The target is an archaeal Sm domain-containing protein.

Target sequence: MRPLTLLMKSVGSNVRLKLKDNSIYVGRLIECDEHMNVILQNAQEIIDEEKRIGYGKIFIRGNNILYIIISPGK

Starting nanobody, numbered sequentially rather than by an antibody scheme: QVQLVETGGGLVQAGGSLRLSCAASGNSFSTYIMGWFRQAPGKQRELVAAIVPVGGSDYADSVKGRFTISRDNTKGSVYLQMNSLKPEDTAVYYCAALQIDGDKIKVNYWGRGTQVTVSS

Co-folded model of the target and the binder:
Amino acid sequence: MRPLTLLMKSVGSNVRLKLKDNSIYVGRLIECDEHMNVILQNAQEIIDEEKRIGYGKIFIRGNNILYIIISPGK
Amino acid sequence: QVQLVETGGGLVQAGGSLRLSCAASGNSFSTYIMGWFRQAPGKQRELVAAIVPVGGSDYADSVKGRFTISRDNTKGSVYLQMNSLKPEDTAVYYCAALQIDGDKIKVNYWGRGTQVTVSS
């Protein structure tokens, strides 16, 4: 059983990604591929407790992802 | 924090069926991938079924077609329907809350386990 299979079954869910550079992104998972590359919709980068940077639709390379939380609430 | 308590284990003859339940308490149950692991005597713990928050599921090849995982996010419950049981399914079964950690699955919370014994 592979993490990629579970991620692909989660398309449509909100996710929180921590990248290997310690940046954090939240958004709606709309696509992923066999390399764990993902596209998020309504994406925001969380900078700190009070600062977020909004992006619309972004592509994140799978090799940059440290971990993924699916449906983190808000 | 999430606490997980399994019920429904027991002794069953080969070919029989058993339904395991996992009651989850605590915040954010609906945000976790939930899974069932099993550990047979002398063997490593293995993931046999997993279900994502929106209901998609996946299975180990050894149980595919015989086991069905489901979840009820409003009750905070996870279930494993086990059909056509075989002696090699004998194990302690653990409910678990998971996340994706790079190219691996990480277990954030474990249940206490419930024994399933399948006699020939």
């Amino acid at each position: 059983m592979r993490p990629l299979t579970l991620l692909m079954k989660s398309v449509g869910s909100n996710v929180r990604l921590k990248l290997k550079d310690n940046s954090i992104y939240v958004g709606r998972l709309i696509e992923c591929d066999e390399h764990m590359n993902v596209i998020l919709q309504n994406a925001q980068e969380i900078i700190d407790e009070e600062k977020r940077i909004g992006y619309g639709k972004i592509f994140i390379r799978g090799n940059n992802i440290l971990y993924i939380i699916i449906s983190p609430g808000k | 924090q999430v606490q997980l308590v399994e019920t429904g284990g027991g002794l069953v003859q080969a070919g029989g069926s058993l339904r395991l339940s996992c009651a989850a308490s605590g915040n954010s149950f609906s945000t976790y991938i939930m899974g069932w692991f099993r550990q047979a005597p002398g063997k490593q713990r293995e993931l046999v079924a997993a279900i994502v928050p929106v209901g998609g599921s996946d299975y180990a090849d050894s149980v595919k077609g015989r086991f069905t995982i489901s979840r009820d996010n409003t009750k905070g419950s996870v279930y494993l329907q086990m059909n056509s049981l075989k002696p090699e399914d004998t194990a302690v079964y653990y409910c678990a809350a998971l996340q994706i950690d790079g190219d691996k699955i990480k277990v954030n919370y474990w249940g206490r386990g419930t024994q399933v014994t399948v006699s020939s």

Every structure and binding outcome described here is a computational prediction, not a measurement.

In the binder's CDR1, I33 rests against the target's L6 and I70. Would I33V help or hurt the interaction with the target?

Prediction: Neither, really. The shorter valine only grazes those two residues, which suggests that a little of this hydrophobic contact can be spared. The starting design remains the incumbent.

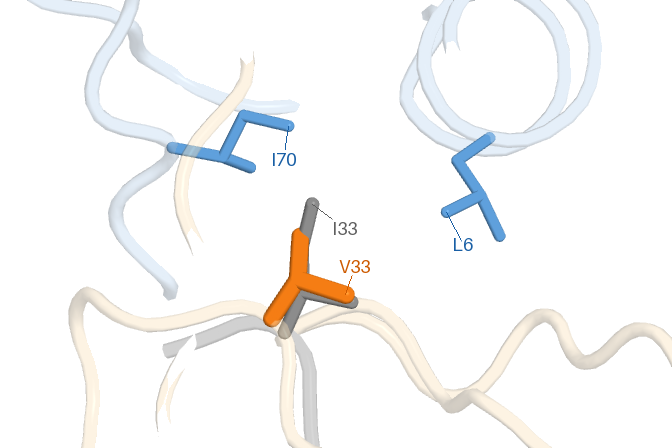
I33V beside target L6 and I70, with the old side chain in gray, the new one in orange and target residues in blue. These views use one predicted model apiece and draw its polar contacts as dashes; only those that persist from model to model count as bonds in the text.

D101, in the binder's CDR3, makes only faint contact with target L66 and Y67. Is it true that D101Y would leave binding unaffected?

Prediction: No, binding is expected to rise sharply. Y101 settles against both residues, and an aromatic ring probably suits their nonpolar surfaces much better than a short, charged side chain. Binder Q99 also gains contact with target Y67, while binder S30 and V54 reach target P72. This design becomes the incumbent.

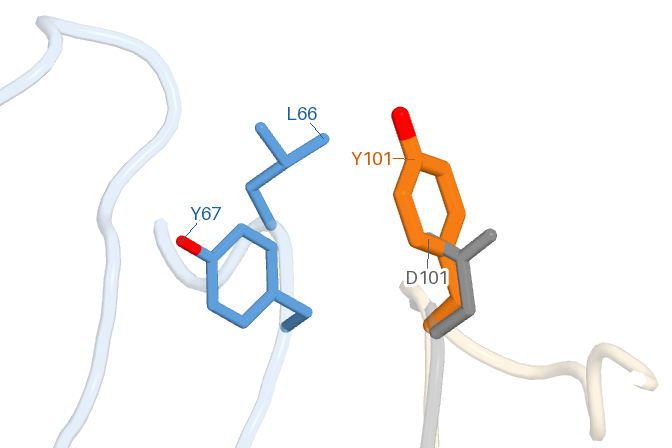
D101Y with target L66 and Y67.

Binder V54 now lies against target P72, binder Q99 meets target Y67, and binder D103 brushes target P3 and M36. How would binding shift if the binder took on V54A, Q99N and D103N?

Prediction: It would likely weaken. A54 only grazes target S13, N99 leaves target Y67 for light contact with I68 and I69, and N103 skims target P3. Target P72 also loses binder S30 and P53, though it gains binder T31. The thinner packing may explain the decline, but no single replacement can be blamed. The incumbent stays.

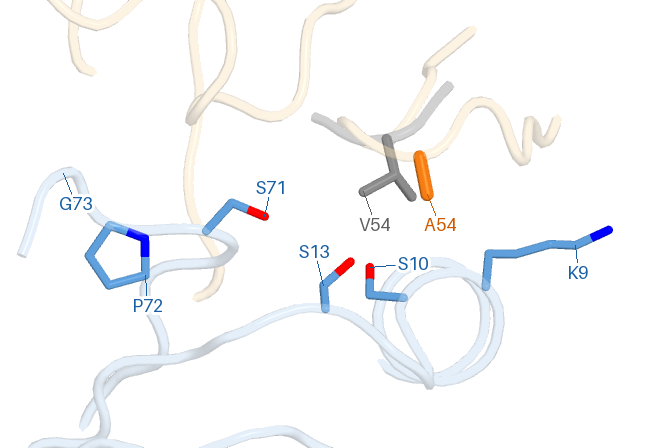
V54A with target K9, S10, S13, S71, P72 and G73.

Binder Y101 leans on target L66 and Y67. For binding to the target, is the Y101R design an upgrade or a downgrade?

Prediction: A downgrade in modelled binding. Arginine keeps the contact with Y67 but gives up L66. A flexible, charged side chain probably covers this hydrophobic patch less well than a ring does, and Y101 is retained.

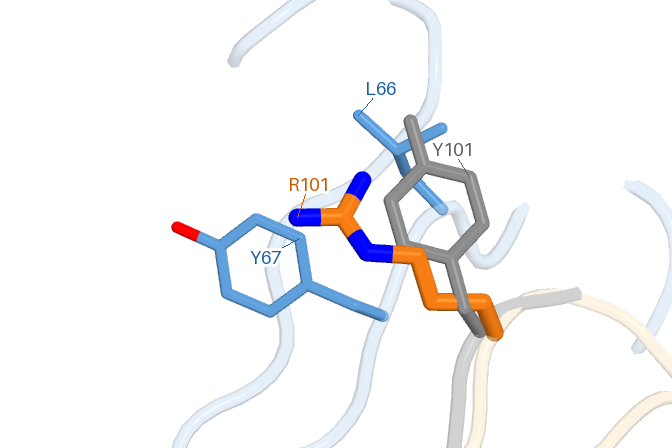
Y101R with target L66 and Y67.

In CDR3, binder I105 sits against P3 and L6 of the target's N-terminal helix. Is the I105F design predicted to strengthen or weaken binding?

Prediction: Neither; computed binding stays about the same. Phenylalanine keeps both contacts and adds target M1 and R2, and binder D58 gains target L6. However, binder I33 and A50 lose that leucine, and binder V52 loses target K9. The gains and losses plausibly cancel, and the incumbent is unchanged.

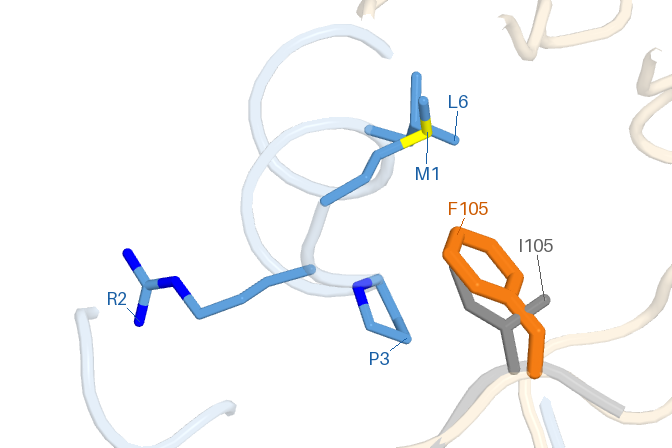
I105F with target M1, R2, P3 and L6.

Binder D103 lightly touches target P3 and M36, binder I105 rests on target P3 and L6, and binder K106 has no stable target contact. Is the combination of D103N, I105L and K106R harmful or helpful?

Prediction: Helpful, apparently. N103 and L105 touch the same residues as their predecessors, and R106 still has no steady partner, so the contacts do not explain the gain. All three replacements enter the new incumbent, their separate contributions unknown.

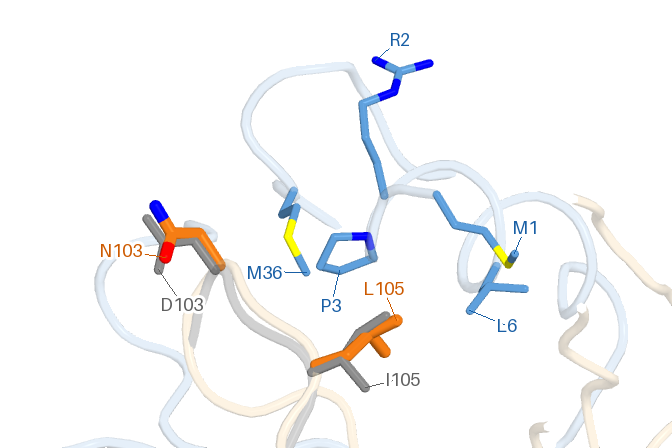
I105L and D103N with target M1, R2, P3, L6 and M36.

In CDR2, binder S57 forms a hydrogen bond from its backbone to target K9. Would S57A help or hurt the interaction?

Prediction: Neither, really. Alanine makes the same backbone bond, so the serine hydroxyl seems dispensable. The incumbent keeps S57.

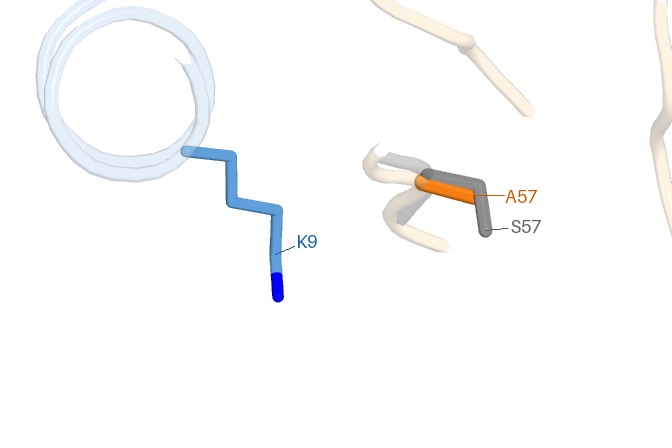
S57A with target K9.

Binder K104 makes only glancing contact with target P3. Is it true that K104S would leave binding unaffected?

Prediction: Yes, modelled binding is essentially unaffected. Serine brushes P3 too, suggesting that the lysine's length and charge add little here. The replacement is not carried forward.

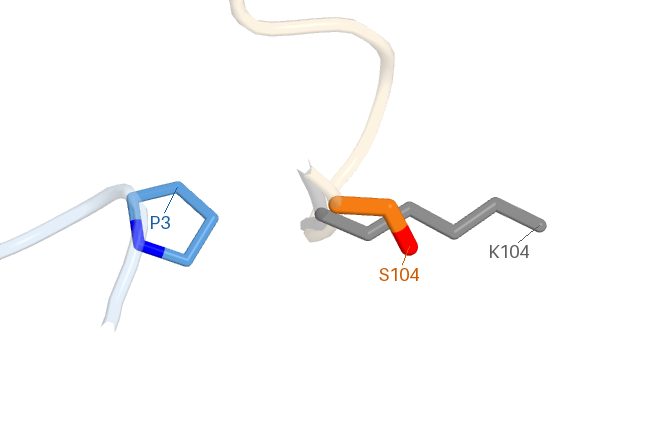
K104S with target P3.

M34, in the binder's CDR1, has no lasting contact with the target. How would binding shift if the binder took on M34I?

Prediction: It would probably not shift. Isoleucine also stays off the interface, as expected at a position that usually faces the nanobody's core. Binder S30 loses target P72 at no evident cost. The incumbent stands.

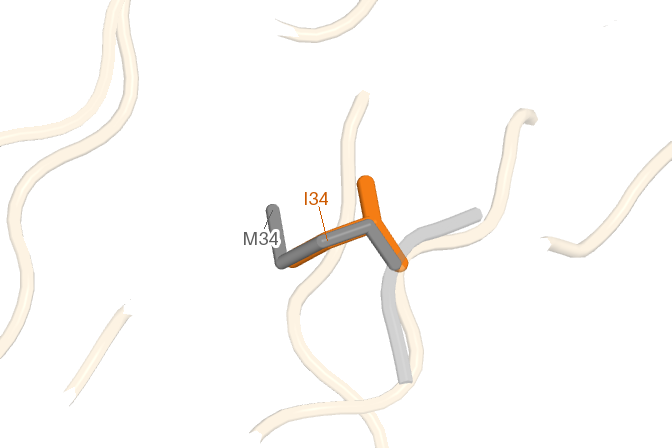
M34I, with no target residue near enough to be drawn.

Binder T31 lies against target I69, the backbone of binder S57 bonds to target K9, and binder Q99 rests on target Y67. Is a design with T31I, S57A and Q99N an upgrade or a downgrade?

Prediction: A large downgrade in expected binding. I31 and A57 preserve the old contacts, and binder A50 gains target M1, but N99 leaves target Y67 and only skims I68. Since S57A alone is neutral, suspicion falls on the shorter reach of N99, although T31I could also contribute. None of the three is kept.

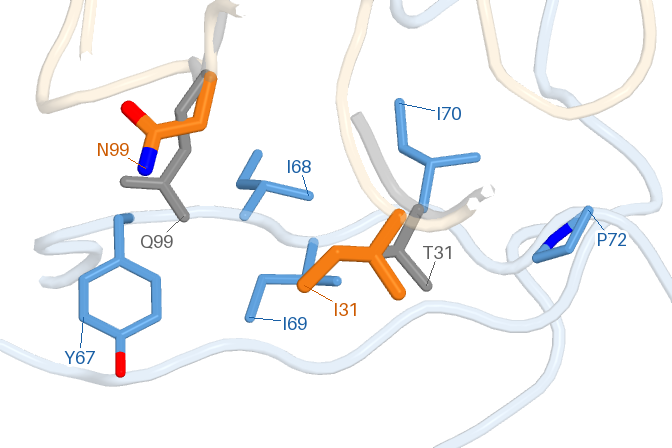
T31I and Q99N with target Y67, I68, I69, I70 and P72.

G56, in the binder's CDR2, just reaches target K9. Is the G56P design predicted to strengthen or weaken binding?

Prediction: It is expected to weaken it. Binder P56 and D58 both settle against target K9, but binder V52 loses that lysine, D58 loses target T5, and binder S30 loses target P72. Proline restricts the backbone far more than glycine and may reshape the loop at its neighbours' expense. G56 stays.

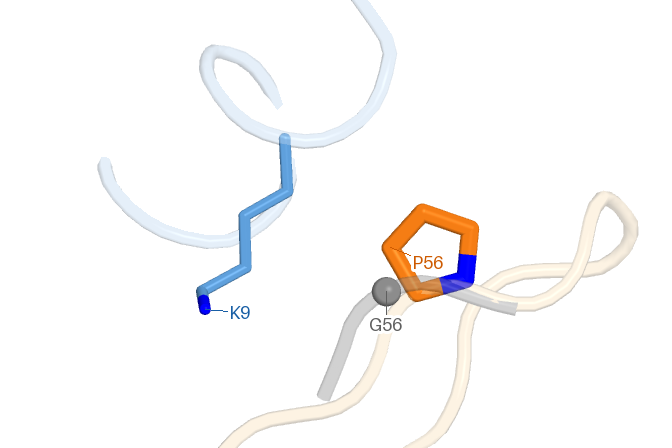
G56P with target K9.

Binder I33 contacts target L6 and I70, binder P53 meets target I70 and P72, and binder D58 lies against target M1 and T5. Is the combination of I33Y, P53G and D58R harmful or helpful?

Prediction: Very harmful, apparently. The binder can no longer be placed reliably on the target, so there are no new contacts to interpret. Added bulk, a looser loop and a reversed charge are all possible causes. The incumbent is retained.

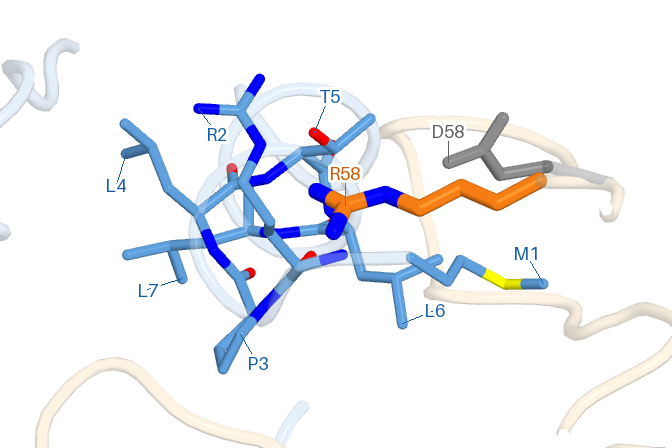
D58R, laid onto the incumbent's pose, with target residues M1 through L7.

In the incumbent, binder V54 only brushes target K9, S10, S13 and G73. Would V54A alone help or hurt the interaction?

Prediction: It would help. Alanine lightly touches target S13 and P72, which offers no clear explanation, though a smaller side chain may fit this edge more easily. V54A joins the incumbent. It also appears in an earlier, unfavorable trio, showing that a group's outcome need not apply to each member.

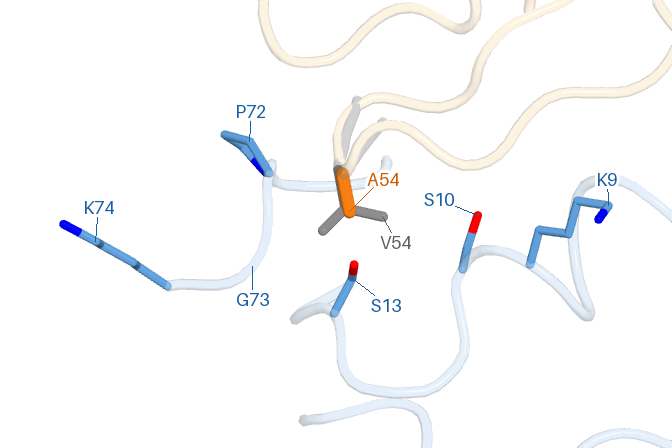
V54A with target K9, S10, S13, P72, G73 and K74.

Next door, binder P53 nestles against target I70 and P72. Is it true that P53V would leave binding unaffected?

Prediction: No, computed binding drops steeply. Valine only grazes target I70 and S71, and binder Q99 loses target Y67. Proline's ring may hold CDR2 in a shape that helps seat the rest of the binder. The incumbent keeps P53.

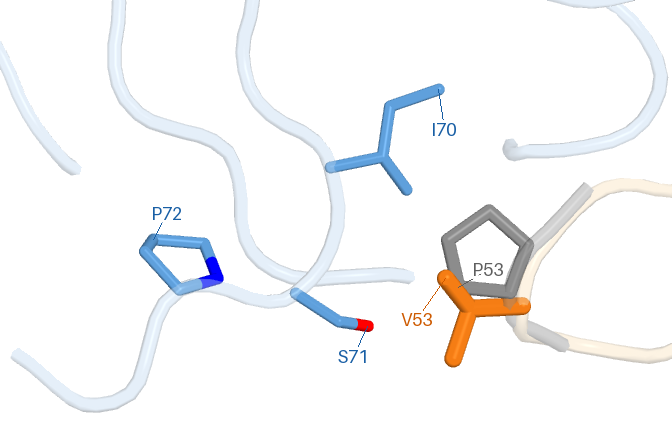
P53V with target I70, S71 and P72.

Binder Q99 rests on target Y67, binder Y101 covers target L66 and Y67, and binder K104 skims target P3. How would binding shift with Q99N, Y101F and K104S?

Prediction: It would likely weaken a great deal. N99 only brushes target I68, F101 holds target L66 but not Y67, and S104 still skims target P3. Losing Y67 from both positions is a plausible cause, especially as K104S alone is neutral, but the effects of Q99N and Y101F cannot be separated. The incumbent stays.

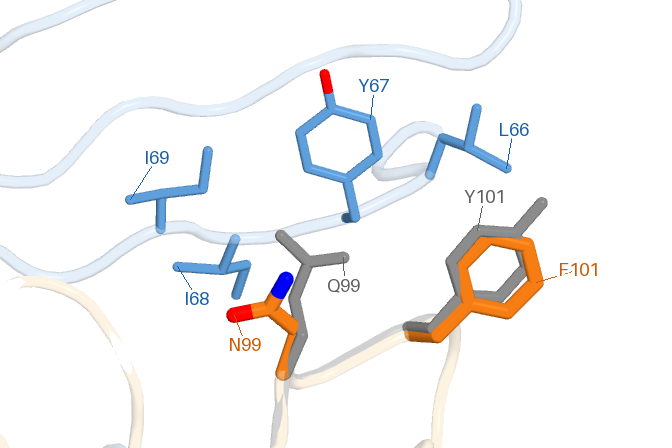
Y101F and Q99N with target L66, Y67, I68 and I69.

Binder G102 shares a backbone-to-backbone hydrogen bond with L66, on a target strand. Is the G102N design an upgrade or a downgrade?

Prediction: An upgrade in modelled binding. Asparagine preserves that bond and adds one to target K20. Its binder neighbour N103 now lies against target M36 and bonds to the backbone of target G62. This wider polar network probably accounts for the gain, and the design becomes the incumbent.

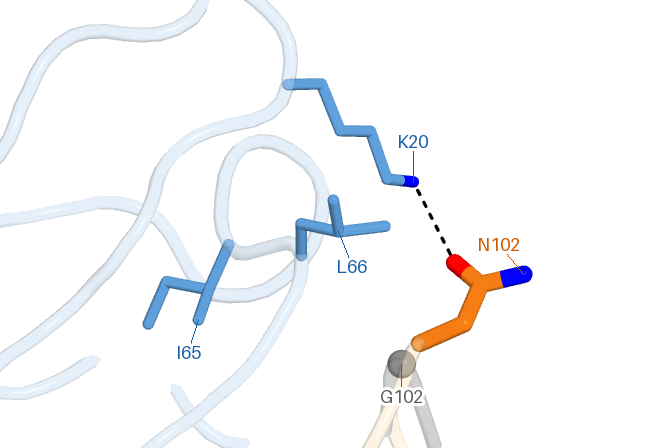
G102N with target K20, I65 and L66.

In CDR1, binder S30 sits against target P72. Is the S30K design predicted to strengthen or weaken binding?

Prediction: Neither; expected binding stays about the same. Lysine meets the same proline, and its charge appears to find no partner. The incumbent keeps S30.

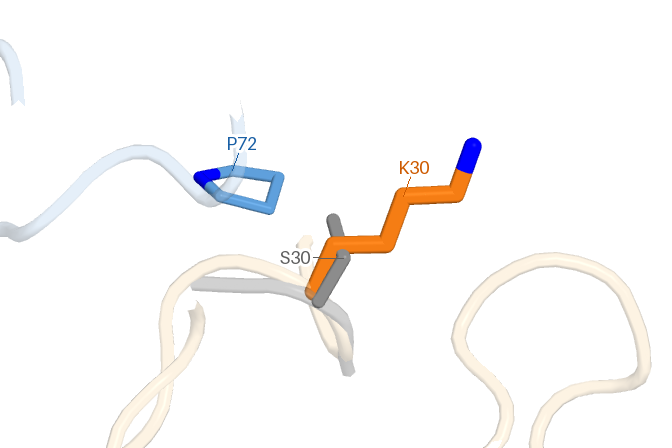
S30K with target P72.

With N102 now in the binder, its P53 still contacts target I70 and P72. Is P53V harmful or helpful in this setting?

Prediction: Very harmful, apparently. This time valine keeps both local contacts, yet binder Q99 again loses target Y67. Lost local packing therefore cannot explain both results, and an effect of proline on loop shape or binder placement seems more likely. The replacement is dropped.

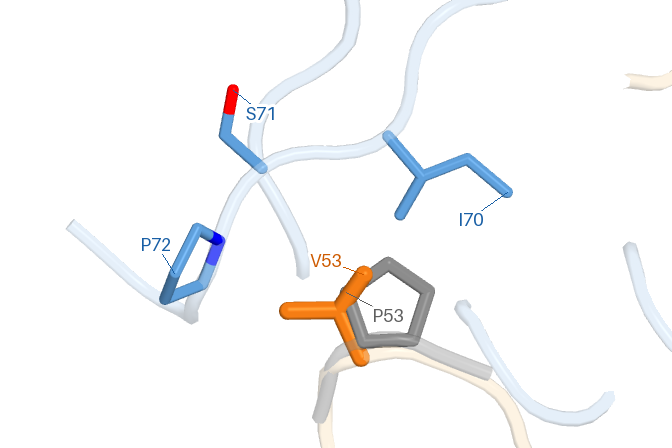
P53V beside target I70, S71 and P72.

The best design overall carries V54A, D101Y, G102N, D103N, I105L and K106R. It is predicted to bind far better than the starting nanobody, with a confidently modelled interface.

Final sequence: QVQLVETGGGLVQAGGSLRLSCAASGNSFSTYIMGWFRQAPGKQRELVAAIVPAGGSDYADSVKGRFTISRDNTKGSVYLQMNSLKPEDTAVYYCAALQIYNNKLRVNYWGRGTQVTVSS

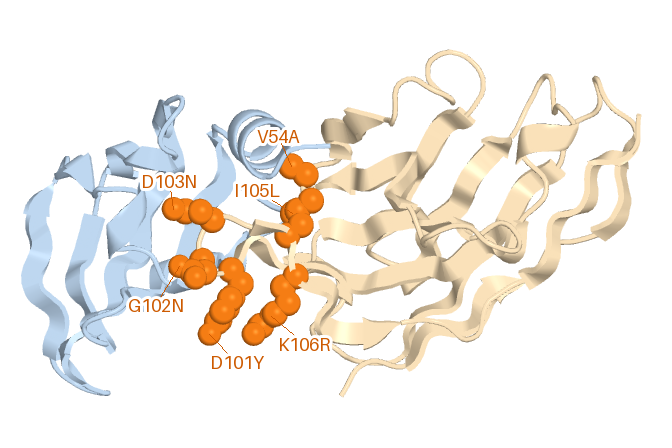
The final complex, with the target in pale blue, the binder in pale orange and side chains that differ from the start as orange spheres.

The predictions favor a binder whose CDR3 runs along the target's strand, with backbone hydrogen bonds from binder I100 to target I68 and from binder N102 to target L66. At binder position 101, tyrosine covers target L66 and Y67 and does better than aspartate or arginine. At 102, asparagine adds a bond to target K20. Binder Q99 seems to need its length to reach target Y67: every design with Q99N fares worse, although that replacement is never tested alone. Binder N103, which meets target M36 and G62, is supported only as part of a group with L105 and R106.

The target's hydrophobic P3, L6, L7 and I70 are met by aliphatic side chains, among them binder I33, A50, V52, I100 and L105. Valine at 33 or phenylalanine at 105 makes little difference. In CDR2, the predictions favor proline at 53, a small alanine at 54 and glycine over proline at 56. The replacements tried alone at binder positions 30, 34, 57 and 104 are tolerated without benefit. The changes to avoid, on these predictions, are a charged residue at 101, combinations that pull away from target Y67, and replacements likely to distort the CDR2 backbone.